# Binder substitutions against primosomal replication protein N

The target was primosomal replication protein N from Candidatus Kinetoplastibacterium.

Target sequence: MNNLEIDVTFIENKGLRYTKTGIPVLEMLLENYSKVMESGLEREVRFQILSVAIGYITDILINMPIGCKFSAKGFIAPAYRGSALLKFHLQEIYNT

Starting binder sequence: GNSSREDEYELDLIIAFATAYAEKYEKRAGQGIPPEIIAEMENLIKALAEEMKEVDDEELRREAREAIRRFRRLLAQ

In silico complex, binder last:
Amino acid sequence: MNNLEIDVTFIENKGLRYTKTGIPVLEMLLENYSKVMESGLEREVRFQILSVAIGYITDILINMPIGCKFSAKGFIAPAYRGSALLKFHLQEIYNT
Amino acid sequence: GNSSREDEYELDLIIAFATAYAEKYEKRAGQGIPPEIIAEMENLIKALAEEMKEVDDEELRREAREAIRRFRRLLAQ
């Protein structure tokens, strides 16, 4: 199972492009800030993650202002085969 | 294999999109598929087949073919 649900801030719209067959693809930079429990102790977590969306959801995302917050569902995959560099593949948004 | 990272990445994106799309309409068993959705599925079949030509990775090609088979199954109902 590779399903990630995180709360994010929209940090950067890195550009809309189209596949060679015309499907829209949006690259983004997203940021998570959260408080998590680890071994009974609360700690703060903050990270940025390169992200990508494809298809209809790009119409929603391209009009969202920088700094807005939402929840996202998707999965993690390498940027290319064998890479430790990861991207978040955003499939759904909510709490917008 | 001579496929570029960009071609593989692009096909992988389309596969993920097509797979989610197929799952959505498979959950609606017994409900007809609207004509505009049929057209979109046919366009995704064409996109998968065309983009697969530029990719040598066998796992990606297998996944693309499976997404196509799922759409064809839905369209044949």

All structures and outcomes here were predicted rather than measured, and real binding may differ.

## Round 1: I37Q + E40L

With I37Q + E40L, predicted binding became much stronger. Neither position, both in the binder's second helix, had held a steady target contact, and afterwards only L40 grazed target G55. The binder shifted, however, bringing its F17 against target V52, A53 and F75. Binder R5 left target Y80, and binder Y9 lost its hydrogen bonds to target E27 and K87.

The benefit probably came indirectly, from seating the F17 ring on a hydrophobic patch, although neither substitution could be credited alone. Both were carried forward in the current lead.

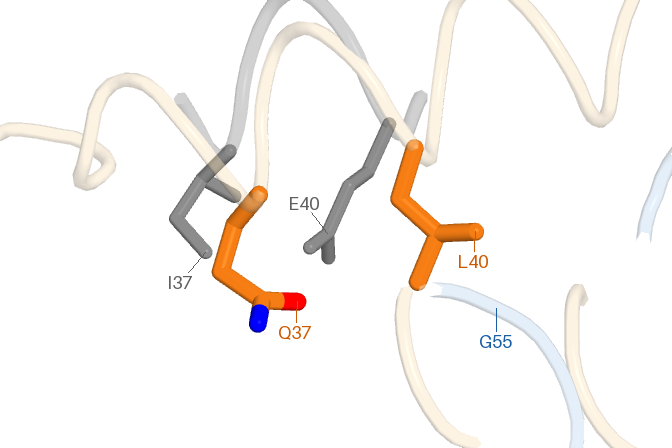
I37Q + E40L near target G55, with the old binder laid onto the new pose, old side chains in gray, new ones in orange and the target in blue. Here and below, any dashes link polar atoms that lie close in one sampled model; a bond that most other predictions lack is treated as absent in the text.

## Round 2: Y9F

Y9F, in the first helix, made predicted binding much weaker than the current lead's. Phenylalanine kept the tyrosine's contact with target Y80 and added A79, while binder E10 and E51 gained polar contacts along target T19 to T21. Binder F17, however, lost target V52, A53 and F75, which may have outweighed those gains. The contacts did not explain why the hydroxyl mattered. Y9 was retained.

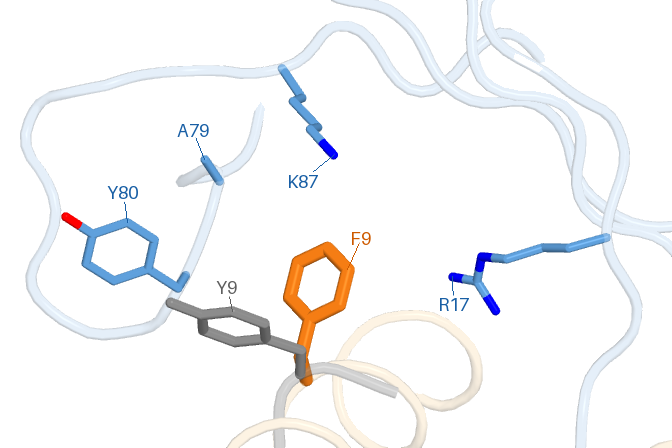
Y9F with target R17, A79, Y80 and K87.

## Round 3: D7T + A16L + A20T + E50Y

The combination D7T + A16L + A20T + E50Y gave far weaker predicted binding and was dropped. In the binder's first helix, T7 only brushed target K20, where aspartate had formed a salt bridge. Binder L16 stayed on target F75, while position 20 traded that ring for a hydrogen bond to target Q91. In the second helix, Y50 added target K20 to the existing T21 contact.

Binder F17 again left target V52, A53 and F75. Both this and the missing charge pair could have contributed.

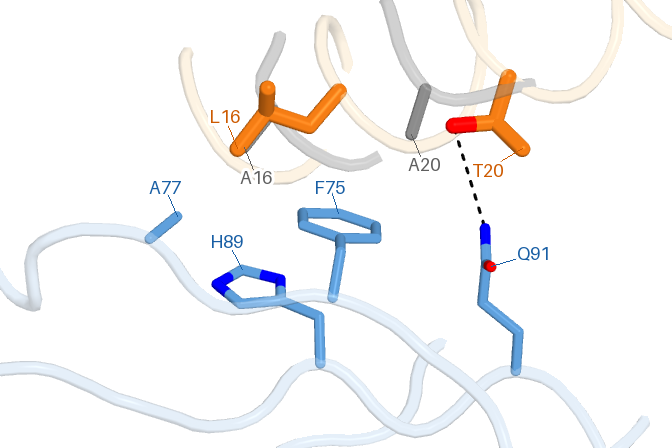
A16L + A20T with target F75, A77, H89 and Q91.

## Round 4: Y21L

After Y21L, predicted binding was much weaker, and the current lead stood. The tyrosine, in the first helix, had rested against target Q91, whereas leucine found no lasting partner. The binder shifted and recovered contacts of the starting design: its R5 met target Y80, and its Y9 bonded to target E27 and K87. Binder F17 lost target V52 and A53. The longer tyrosine may have been holding the favored pose through target Q91.

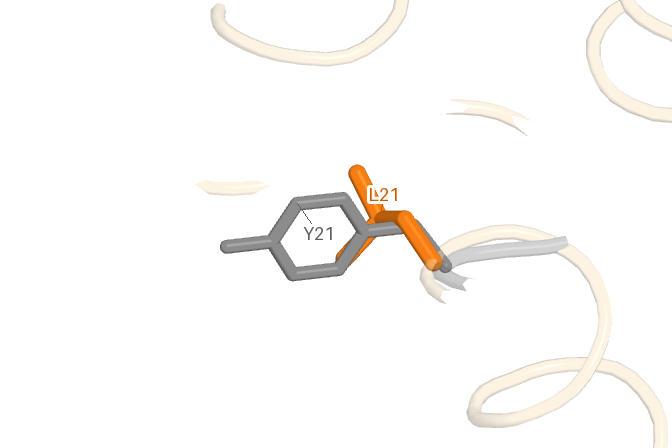
Y21L, with the old binder laid onto the new pose.

## Round 5: E59Y

E59Y, in the third helix, greatly weakened predicted binding and was discarded. Glutamate had formed a salt bridge with target R81. Tyrosine lay against the arginine but offered no complementary charge. As the pose shifted, binder D12 also lost its salt bridge to target R81, and binder F17 lost target V52. Charge pairing around this loop arginine appeared to help position the binder.

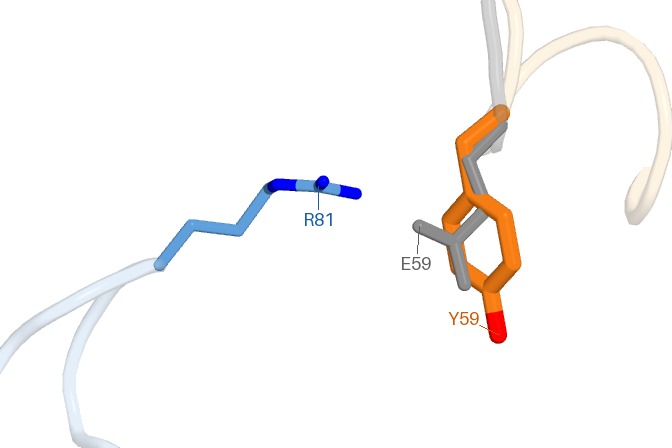
E59Y beside target R81, with the old binder laid onto the new pose.

## Round 6: A47N + E63F

For A47N + E63F, predicted binding was far weaker, so neither was kept. Binder A47, in the second helix, had lightly touched target T21 and I23, and E63, in the third, had formed a salt bridge with target R81. The variant could not be placed reliably on the target. Crowding by asparagine and loss of the acidic partner for the arginine were both plausible causes.

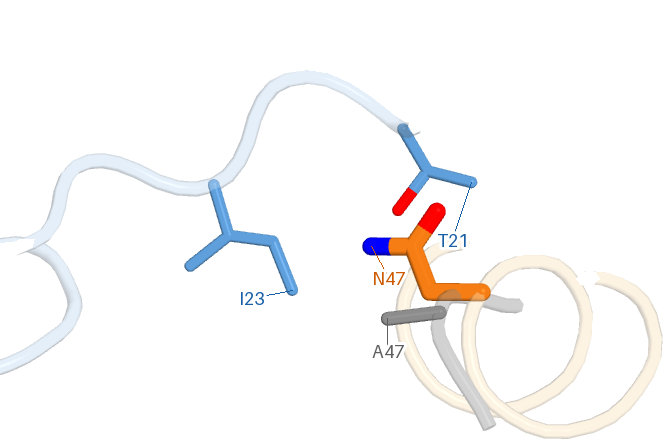
A47N with target T21 and I23.

## Round 7: L40F

The substitution L40F left predicted binding much weaker. Where leucine had only skimmed target G55, phenylalanine reached target Y56. Yet binder R5 and Y9 resumed starting contacts, and binder F17 came away from target V52, A53 and F75. The larger ring seemed to win a local contact at the expense of the overall fit, and L40 stayed.

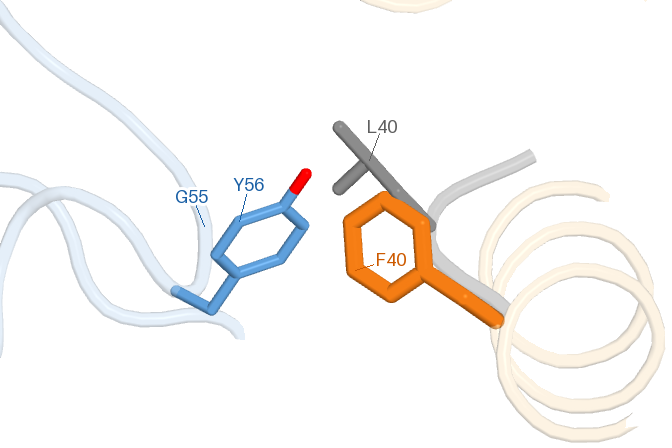
L40F with target G55 and Y56.

## Round 8: Y21F

Y21F produced much weaker predicted binding and was not adopted. Removing just the hydroxyl ended the steady contact with target Q91. The binder moved, its R5 and Y9 regained starting contacts, and its F17 lost target V52 and A53. Together with Y21L, this suggested that neither hydrophobicity nor an aromatic ring sufficed at position 21, and that tyrosine's polar tip mattered.

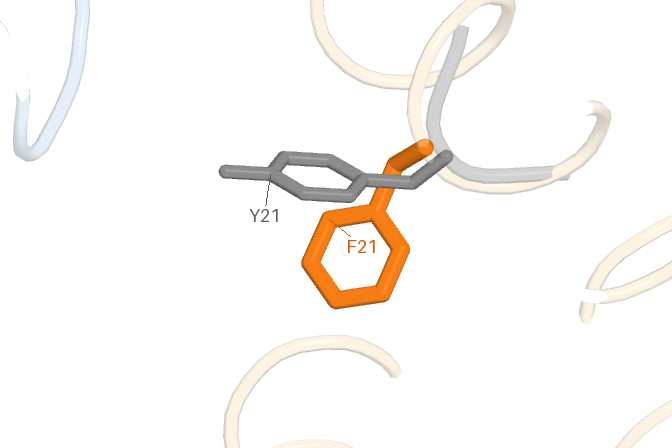
Y21F, with the old binder laid onto the new pose.

## Round 9: E50I

E50I strengthened predicted binding and entered the current lead. Like the glutamate before it, this second-helix isoleucine lay against target T21. Binder A47 now settled against the same threonine, while binder E51 lost a hydrogen bond to the backbone of target K20. A branched nonpolar side chain probably suited the threonine's methyl group better than a carboxylate, which is costly to shield from water.

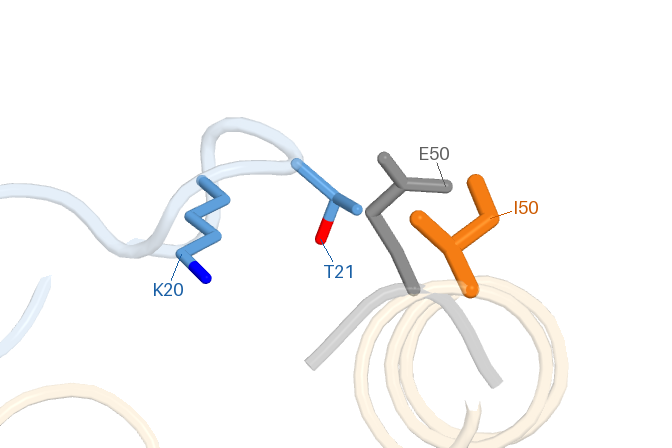
E50I with target K20 and T21.

## Round 10: L40M

With L40M, predicted binding fell to a much weaker level, and leucine was kept. Methionine lost even the light contact with target G55. Binder R5 and Y9 returned to starting partners, binder D12 lost a hydrogen bond to the backbone of target R81, and binder F17 lost target V52. Since phenylalanine had also fared poorly, leucine's particular shape seemed to support the pose, although its sparse target contact did not reveal how.

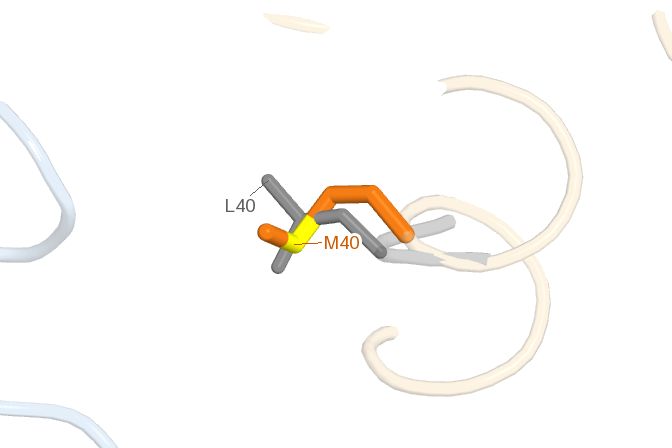
L40M, with the old binder laid onto the new pose.

## Round 11: Y9R + A16N + A20G + E51Q

Together, Y9R + A16N + A20G + E51Q yielded stronger predicted binding, and all were carried forward. Binder R9 and Q51 preserved contacts with target Y80 and K20, respectively. Binder N16 stayed against target F75 and also reached H89, forming a hydrogen bond with it. Binder G20 gave up alanine's contact with target F75, but its backbone bonded to target Q91.

Elsewhere, binder Y21 gained a hydrogen bond to the backbone of target Q91, while binder K24 and I14 met target E92 and T19, respectively. Binder F17 lost target F75 and Q91, and binder D12 lost its bond to the target R81 backbone. Glycine may have let the first helix approach the target strand closely enough for new polar contacts, but no substitution was tested alone.

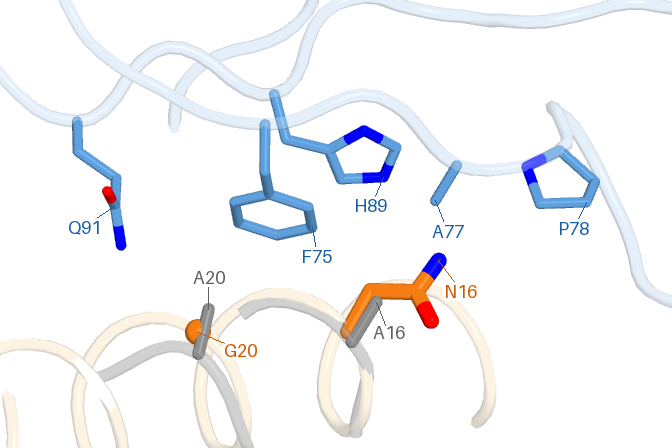
A16N + A20G with target F75, A77, P78, H89 and Q91.

## Round 12: L60Q

L60Q left predicted binding essentially unchanged, and the current lead kept leucine. Both side chains rested against target R81 from the third helix. Binder R9 and D12 gained hydrogen bonds to target Y80 and the R81 backbone, respectively, while binder Q51 lost target K20. The position apparently tolerated either a nonpolar or a neutral polar neighbor for the arginine.

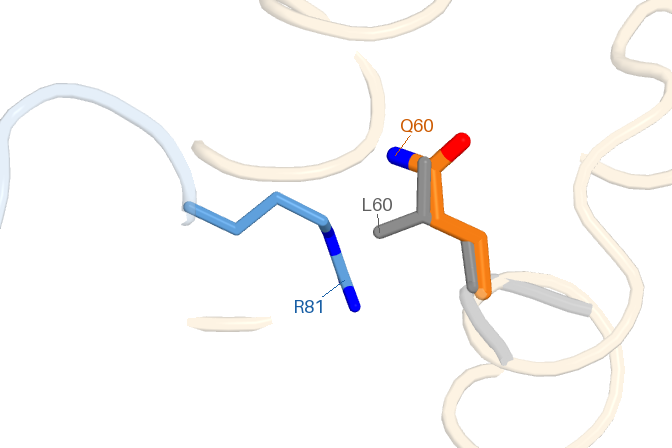
L60Q beside target R81.

## Round 13: D12Q + L13K + N16R + F17M

The first-helix set D12Q + L13K + N16R + F17M made predicted binding far weaker and was set aside. No dependable pose emerged. In the current lead, D12 had paired with target R81, L13 had covered target V25 and V52, and N16 had bonded to target H89. Binder F17 had lain against target V52, A53, I54 and H89.

Placing lysine against two valines was probably costly, but the lost acid, the bulky arginine and the missing aromatic ring could each have contributed.

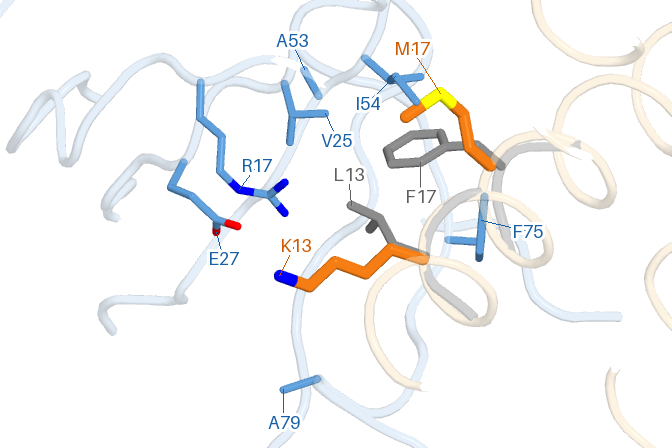
L13K + F17M laid onto the earlier design's pose, with target R17, V25, E27, A53, I54, F75 and A79.

## Round 14: D7A + L13I + E36D + Q51V

Under D7A + L13I + E36D + Q51V, predicted binding was much weaker, leaving the current lead in place. Binder A7 could not form the salt bridge to target K20, and binder V51 also lost that lysine. The shorter binder D36 no longer reached target Y56. Binder I13 left target V25 and V52 and merely brushed R17, and binder N16 lost its hydrogen bond to target H89.

Shorter side chains, or branching nearer the backbone, seemed to thin the interface in several places at once.

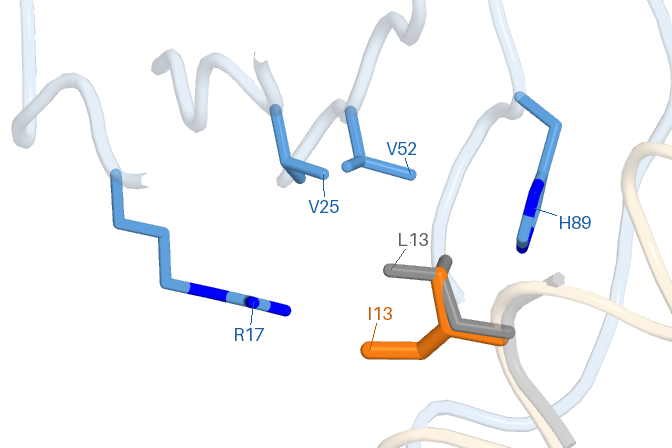
L13I with target R17, V25, V52 and H89.

## Round 15: Y21L + K24R + L44F + E54L

Y21L + K24R + L44F + E54L resulted in much weaker predicted binding and was rejected. Binder R24 kept the salt bridge to target E92 and added Q91, while binder F44 kept target I23 and added I54. However, binder L21 lost the hydrogen bond to the backbone of target Q91, and binder L54 replaced a salt bridge to target K20 with simple packing. Y21L was a likely contributor, given its earlier result alone, though the lost charge may also have mattered.

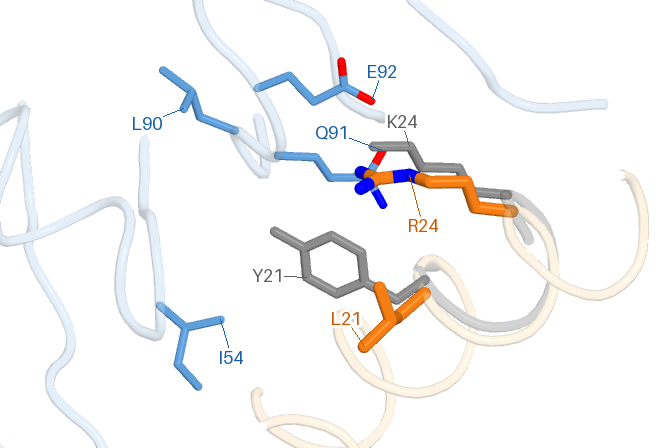
Y21L + K24R with target I54, L90, Q91 and E92.

## Round 16: R9K + E10L + L13E + L44Q

Following R9K + E10L + L13E + L44Q, predicted binding was far weaker, and none was kept. The variant's position on the target was uncertain. Previously, binder R9 had touched target Y80, and binder E10 had formed a salt bridge with target R17 and a hydrogen bond to the K20 backbone. Binder L13 had covered target V25 and V52, and binder L44 had met target I23.

The set probably mismatched the surface in both directions, offering leucine to polar partners and charged or polar groups to hydrophobic ones.

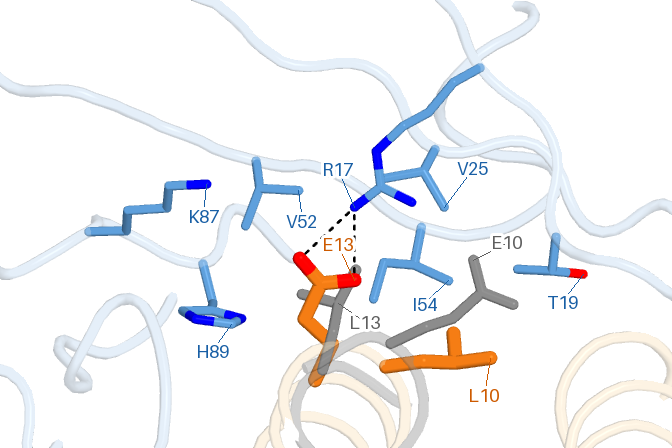
E10L + L13E with target R17, T19, V25, V52, I54, K87 and H89.

## The final design and what the predictions favored

The best design was the lead from round 11, carrying Y9R + A16N + A20G + I37Q + E40L + E50I + E51Q. Its predicted binding was much stronger than the starting design's, and its interface was modelled with confidence.

Final sequence: GNSSREDERELDLIINFATGYAEKYEKRAGQGIPPEQIALMENLIKALAIQMKEVDDEELRREAREAIRRFRRLLAQ

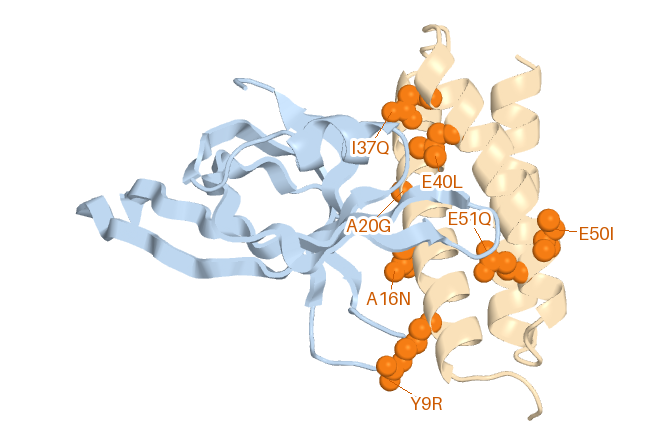
The final complex, with the target in pale blue, the binder in pale orange and side chains that differ from the start as orange spheres.

The predictions favored a hydrophobic center, with binder L13 on target V25 and V52, binder F17 on target V52 to I54, and binder L44 on target I23. Beside it, an amide at binder position 16, glycine at 20 and tyrosine at 21 supplied hydrogen bonds to target H89 and Q91. Of these, only the tyrosine was tested by itself. In the second helix, single substitutions supported leucine at 40 and isoleucine at 50, the latter against target T21. Binder Q37 ended up hydrogen bonded to target Y56.

Around that center, the favored design matched charges: binder E10 with target R17, binder D7 and E54 with target K20, binder D12 and E63 with target R81, and binder K24 with target E92.

The predictions disfavored leucine or phenylalanine at binder position 21, phenylalanine or methionine at 40, and phenylalanine at 9. Variants that removed salt-bridging acids or put a charge at 13 also fared poorly, though most of that evidence came from combined substitutions. New contacts elsewhere never rescued predicted binding when binder F17 was drawn away from target V52.